The target was a phosphocarrier protein from Alphaproteobacteria.

Target sequence: MTDRCVTLCNERGLHARASAKFVRLAGEFDAEVTVDKAGQSVVGTSIMGLMLLAAACGEAIRIRAEGPEAEAAVAALADLVGRGFDE

Starting nanobody, numbered sequentially along the chain: QVQLVESGGGLVQTGDSLRLSCAASGRTDGIYAMGWFRQAPGKERELVAAIFDDVDRSYYADFAKGRFTISRDNAKNMLYLRMSSLKPEDTAVYYCAAEQIFRSGTKRRVEIYWGQGTQVTVSS

Backbone model:
């Protein structure tokens, strides 16, 4: 189990395009990714699920992963969030 | 790939009800979530409601709770959105969406597909 808390820094937060980028990157790893916010958890492979978290700019999410590539997955996803989804 | 076609939009008055329909066709295997989104001019497309296959549960945005009902008919590959107590703020293009997952070894590719949209206009 590997996890990291990150703060969204893009203006629109986890909107549809950002969520799609997150999900596509998560799918590249042999790892089961989960994203938490405010006591709610969604799988990291659902664009609609991520959007339901309603995470806005300045809000934090927790990225968790399990599996052979869990550390690589969390590092890559945290970097994507930290770059503001390249927006 | 899946094709989504929305219908049922139109011009209605404040307080009216309207039912949107979405027909899914083509490659529908692997759909695990369907939902409705809306986009008003100058705004981001926002989630209205979603149904997830693995939990058989409906989820609603705060503005939709108590007024909107999402449902599906798997035998007909149809998704519905019943909207009641409509307000001018609900004016938007409404889009049907579907998420498909494709597996290749340990990798997963997730695609979201959109319909062309159906206009809902709520007048005072």

Every structure and binding outcome here was predicted, and none was measured.

Step 1 was F52Y/T106M/R108K. In CDR2, F52 lay against target M48, G49 and L52. In CDR3, T106 touched target D30, while R108 hydrogen-bonded to the target backbone at A26, G27, F29 and A31 and formed a salt bridge with E32. Predicted affinity after these edits stood about level with that of the starting design, which remained the incumbent. Y52 gained hydrogen bonds to target S46 and G49, M106 still touched D30, and K108 lost the salt bridge and two backbone partners. Gains and losses may have cancelled.

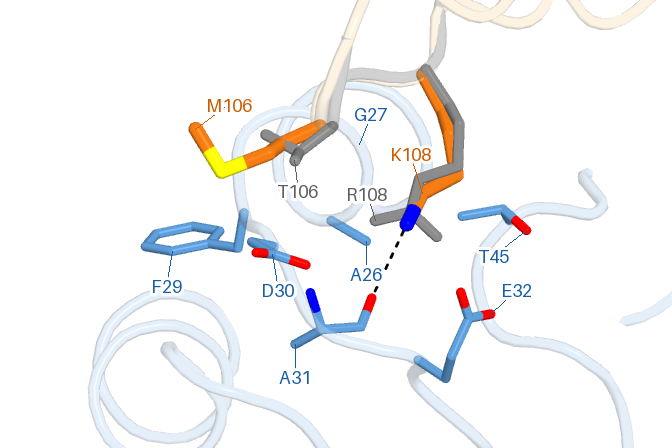
R108K and T106M near target G27, D30, A31 and E32, with old side chains gray, new ones orange and target residues blue. In every panel, a dashed line is a polar contact in that particular model; the text goes by what most predictions agree on, which may be fewer bonds.

Step 2 was A50V, at a CDR2 alanine resting on target M48. Once it was introduced, the modelled interaction persisted essentially unaltered, and the incumbent stayed. Valine also reached target L52, but binder F52 lost touch with M48, so the extra bulk seemed merely to redistribute nonpolar contact.

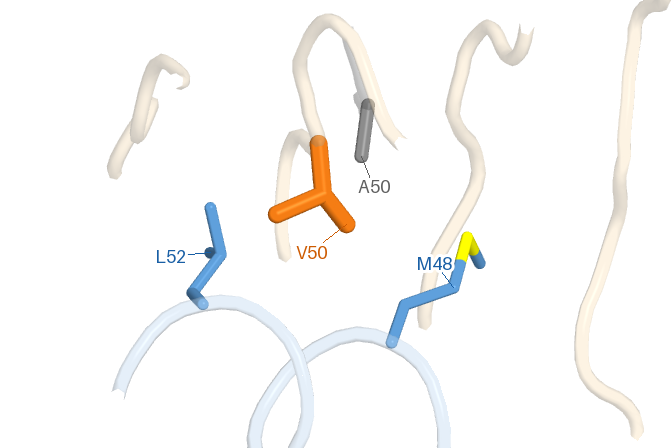
A50V beside target M48 and L52.

Step 3 was I112M, at a CDR3 residue packed against target I47. Modelling suggested that the binder retained its affinity, and the edit was not kept. Methionine touched both I47 and M48 of the target, but its longer reach brought no evident benefit.

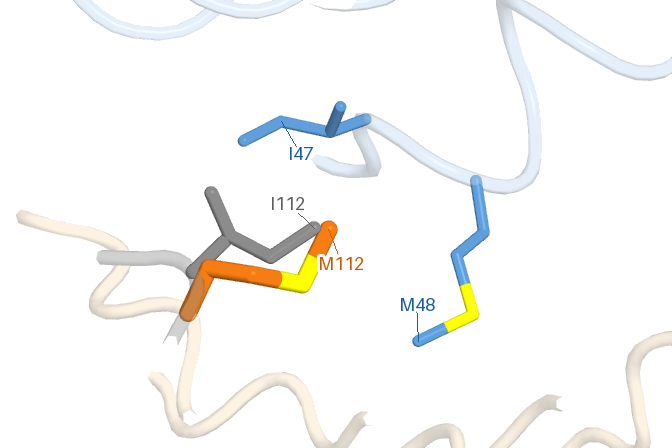
I112M beside target I47 and M48.

Step 4 was A33N/D54S/K107H. A33 in CDR1 only grazed target M48, D54 in CDR2 had no lasting contact, and K107 in CDR3 formed a salt bridge with target E28. The variant's predicted affinity increased, and it became the incumbent. The pose shifted, with N33 against M48, S54 still unengaged, and H107 lying along target D30, A31 and E32 and hydrogen-bonding to D30. Binder R109 also found the backbone of target G27 and F29, and binder V110 reached target V43. A closer fit of CDR3 to the target loop could explain the gain, though no single edit could be credited.

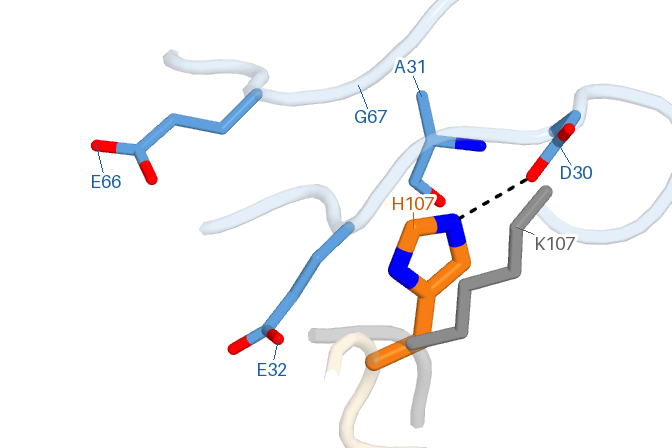
K107H near target D30, A31 and E32, with the old binder overlaid on the new pose.

Step 5 was G35Y/Y59W/R108Y. G35 in CDR1 skimmed target M48, Y59 in CDR2 had no persistent contact in this pose, and R108 held target E32 by a salt bridge and a backbone hydrogen bond. The predicted interaction lost a great deal of strength against the incumbent, and the edits were dropped. No reliable pose emerged. Tyrosine may have crowded the space left by glycine, and the charge pair with E32 was no longer possible, but these effects were not separated.

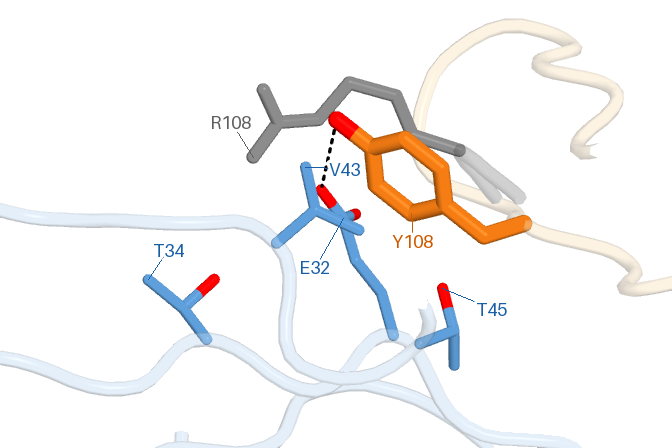
R108Y near target E32, T34, V43 and T45.

Step 6 was V55G, at a CDR2 residue with no regular target contact. Computed affinity after the edit stood above that of the incumbent, which the variant replaced. Glycine made no contact either. However, binder Y32 now hydrogen-bonded to the backbone of target V43 and touched S46, and binder N33 reached target L52, while binder F52 left target M48. The backbone freedom of glycine may have let the neighbouring loops settle more favourably.

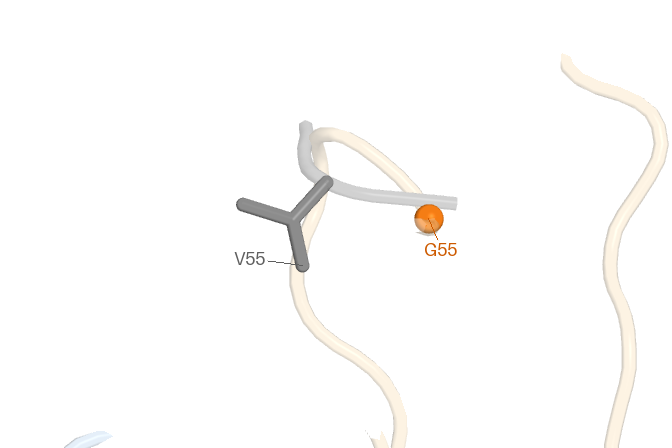
V55G, with no target residue near enough to be drawn.

Step 7 was Y59R, at a tyrosine that by then leaned on target L52 and A54. Once arginine was introduced, the predicted interaction strengthened, and the edit was carried forward. R59 kept both contacts and added hydrogen bonds to the backbone of target L14 and M51, while framework F37 gained contact with M51. Arginine probably suited the site because its aliphatic stem could cover nonpolar surface while its tip donated hydrogen bonds to exposed carbonyls.

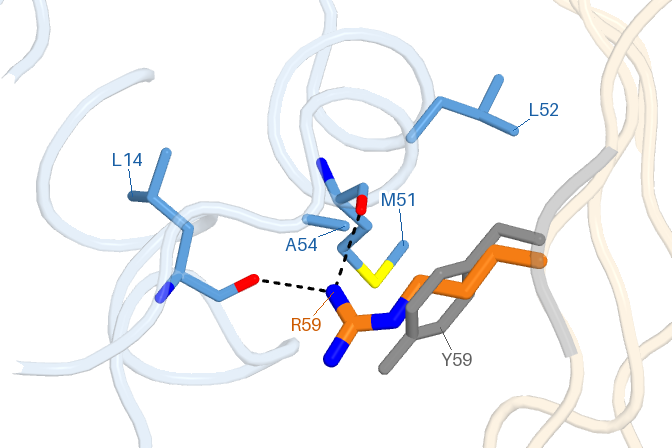
Y59R among target L14, M51, L52 and A54.

Step 8 was N33Q/I51M/E99T. N33 hydrogen-bonded to target S46 and touched target L52, which I51 in CDR2 only brushed. E99 in CDR3 hydrogen-bonded to S46 and to the backbone of target I47 and M48. Modelling suggested that the binder lost much of its affinity, and the incumbent stood. Q33 kept the S46 bond, binder M51 had no stable contact, and T99 hardly reached I47. The pose moved, and binder Y32 lost its contacts. A carboxylate is well suited to capping the free backbone amides at the start of a helix, so losing E99 was a plausible cause, though not an isolated one.

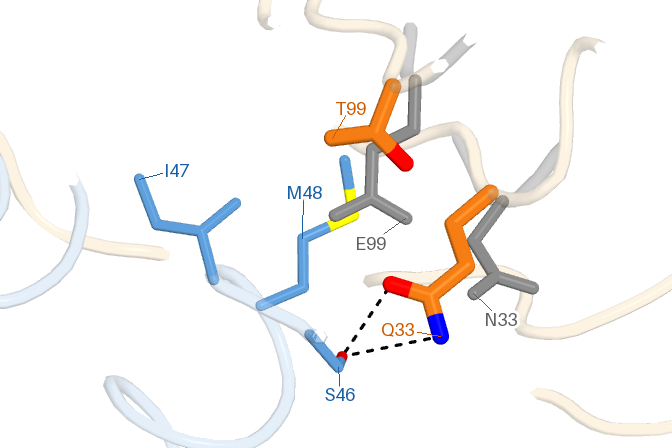
E99T and N33Q near target S46, I47 and M48, with the old binder overlaid on the new pose.

Step 9 was R59Y/H107I/V110T. R59 bonded to the backbone of target L14 and M51, H107 bonded to target D30 and A31, and V110 in CDR3 nestled against target V43, T45 and S46. The variant's predicted affinity decreased sharply, and it was set aside. Y59 and I107 still packed against the target but lost those hydrogen bonds, whereas T110 added bonds to T45 and S46. Undoing step 7 probably contributed, and threonine's new bonds may not have repaid the cost of burying a hydroxyl.

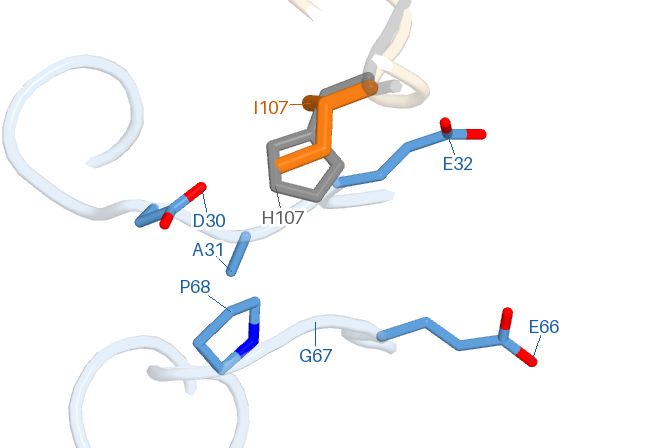
H107I near target D30, A31 and E32.

Step 10 was T106H, at a CDR3 position in only glancing contact with target E32. The modelled interaction kept about the strength of the incumbent, which stayed. Histidine was just as marginal to the interface, consistent with a peripheral, tolerant position.

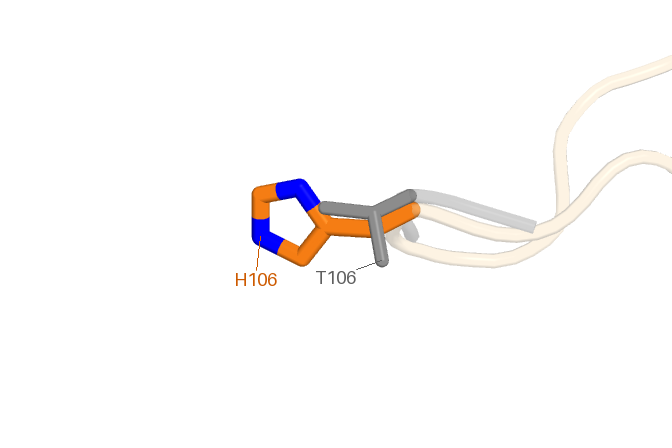
T106H, with no target residue within drawing range.

Step 11 was A98L, at a CDR3 alanine that scarcely touched target M48. Predicted affinity after the edit stood far below that of the incumbent, and leucine was rejected. It made no better contact with M48, but the pose shifted and binder Y32 came away from target V43 and S46. The larger side chain may have disturbed the base of CDR3 and, through it, the placement of the loops.

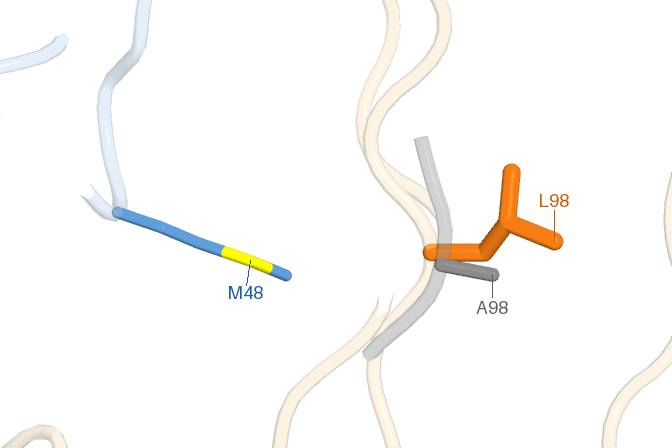
A98L near target M48, with the old binder overlaid on the new pose.

Step 12 was H107I alone, replacing the histidine that lay along target D30, A31 and E32 and hydrogen-bonded to the first two. Once it was introduced, the computed interaction persisted with little change, and the incumbent was retained. Isoleucine covered the same three residues without hydrogen bonds. Surface coverage therefore seemed sufficient here, which pointed to R59Y, V110T or the combination as the source of the loss in step 9.

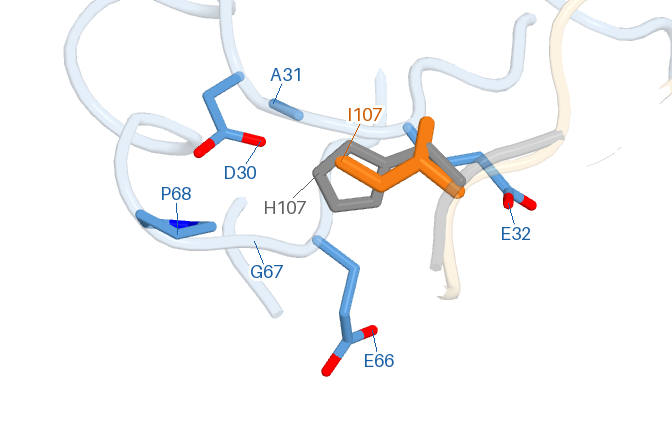
H107I alongside target D30, A31 and E32.

Step 13 was Y32V/N33W/V110N. Y32 in CDR1 touched target V43 and S46 and bonded to the V43 backbone, N33 bonded to S46, and V110 packed on target V43, T45 and S46. Modelling suggested that the binder lost affinity heavily, and the edits were discarded. The variant could not be placed on the target with confidence. All three edits altered residues around S46, so lost hydrogen bonds, crowding by tryptophan and a polar replacement for valine could each have contributed.

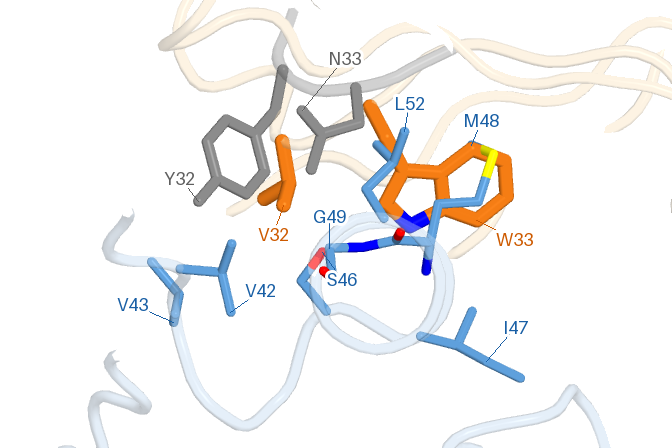
N33W and Y32V near target V43, S46, M48 and L52, with the variant overlaid on the earlier pose.

Step 14 was F52S, removing a ring that rested on target Q40, V42 and L52. The variant's predicted affinity was roughly maintained, and the incumbent stayed. Serine made only faint contact with L52, but binder R57 found that residue's backbone and binder A50 reached target M48. Neighbours may have compensated, and the ring appeared dispensable despite its contacts.

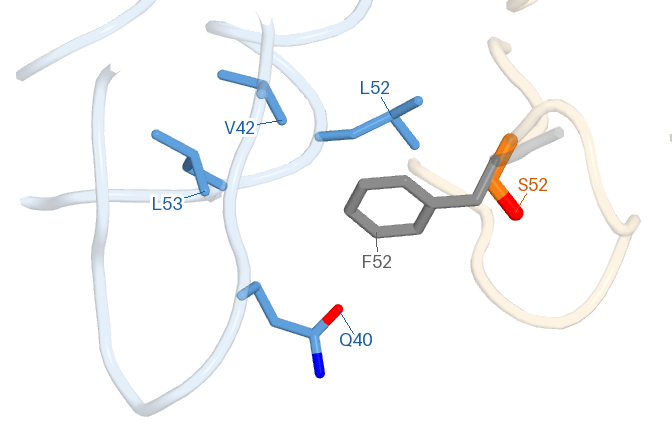
F52S near target Q40, V42 and L52.

Step 15 was Y32S, at the tyrosine that bonded to the backbone of target V43 and lay against V43 and S46. The predicted interaction lost much of its strength against the incumbent, and the edit was not kept. Serine held no consistent contact, the pose shifted, and binder N33 and A50 both left target L52. Serine also has a hydroxyl, so the reach and packing surface of the tyrosine ring were probably what mattered.

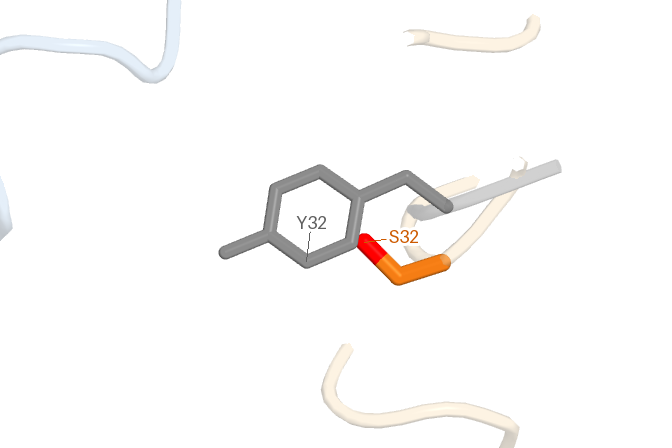
Y32S, with the old binder overlaid on the new pose and no target residue close enough to be drawn.

Step 16 was N33L/H107I/V110A. N33 bonded to target S46, H107 covered target D30 through E32, and V110 sat against target V43, T45 and S46 with a backbone hydrogen bond to T45. Computed affinity after these edits stood far below that of the incumbent, which was unchanged. L33 touched target M48 but lost the S46 bond, I107 touched only A31, and A110 only S46. Binder R59 also lost its bond to target L14. Since H107I alone had been tolerated, the edits at 33 and 110 were the likelier causes.

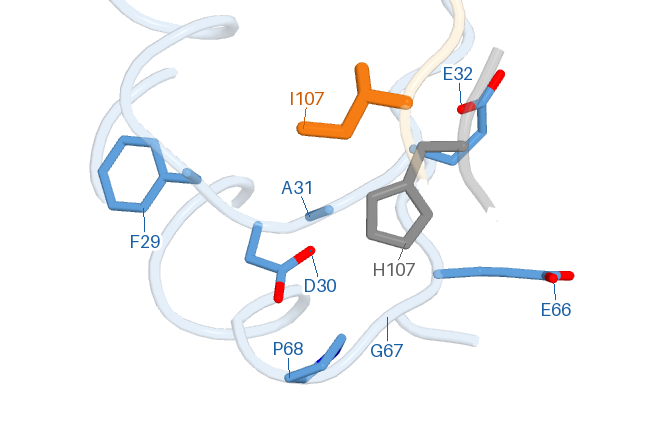
H107I near target F29, D30, A31 and E32.

Step 17 was E99W, at the glutamate that bonded to target S46 and the backbone of I47 and M48. Once tryptophan was introduced, the predicted interaction weakened greatly, and the edit was dropped. No dependable pose was found. A bulky indole could not accept the hydrogen bonds that the carboxylate had, and it probably crowded the site too. Together with step 8, this suggested that glutamate was an anchor.

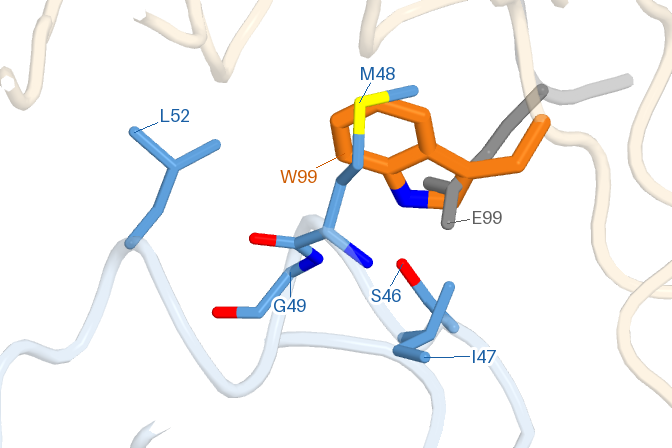
E99W near target S46, I47 and M48, with the variant overlaid on the earlier pose.

The best design was the incumbent from step 7, carrying A33N/D54S/V55G/Y59R/K107H. It was predicted to bind far better than the start, with a confidently modelled interface.

Final sequence: QVQLVESGGGLVQTGDSLRLSCAASGRTDGIYNMGWFRQAPGKERELVAAIFDSGDRSRYADFAKGRFTISRDNAKNMLYLRMSSLKPEDTAVYYCAAEQIFRSGTHRRVEIYWGQGTQVTVSS

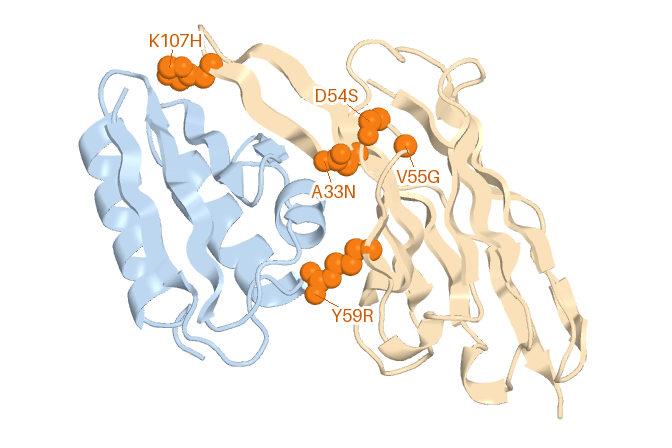
The whole final complex, with the target pale blue, the binder pale orange and side chains that differ from the start shown as orange spheres.

The predictions favoured a binder centred on the target stretch from V43 to L52. They favoured glutamate at binder 99 to cap the helix at target S46, I47 and M48, tyrosine at binder 32 to reach target V43, and arginine at binder 59 to bond to the backbone of target L14 and M51. Small, polar N33 and compact, nonpolar V110 also appeared to suit the area around target S46, although both were only ever changed alongside other residues. Framework F37 and L47, with CDR residues A50, A97 and I112, supplied nonpolar cover for target M48, M51 and L52, and glycine at binder 55 helped without touching the target.

Along target G27 to E32, the preferred design kept R108 and R109 as polar partners, while binder 107 accepted either histidine or isoleucine. Binder positions 52 and 106 were tolerant, and slightly different nonpolar side chains at 50 and 112 gained nothing in the starting design. The predictions argued against shortening Y32, replacing E99 or enlarging A98, and, less certainly, against adding bulk at G35 or disturbing N33 and V110.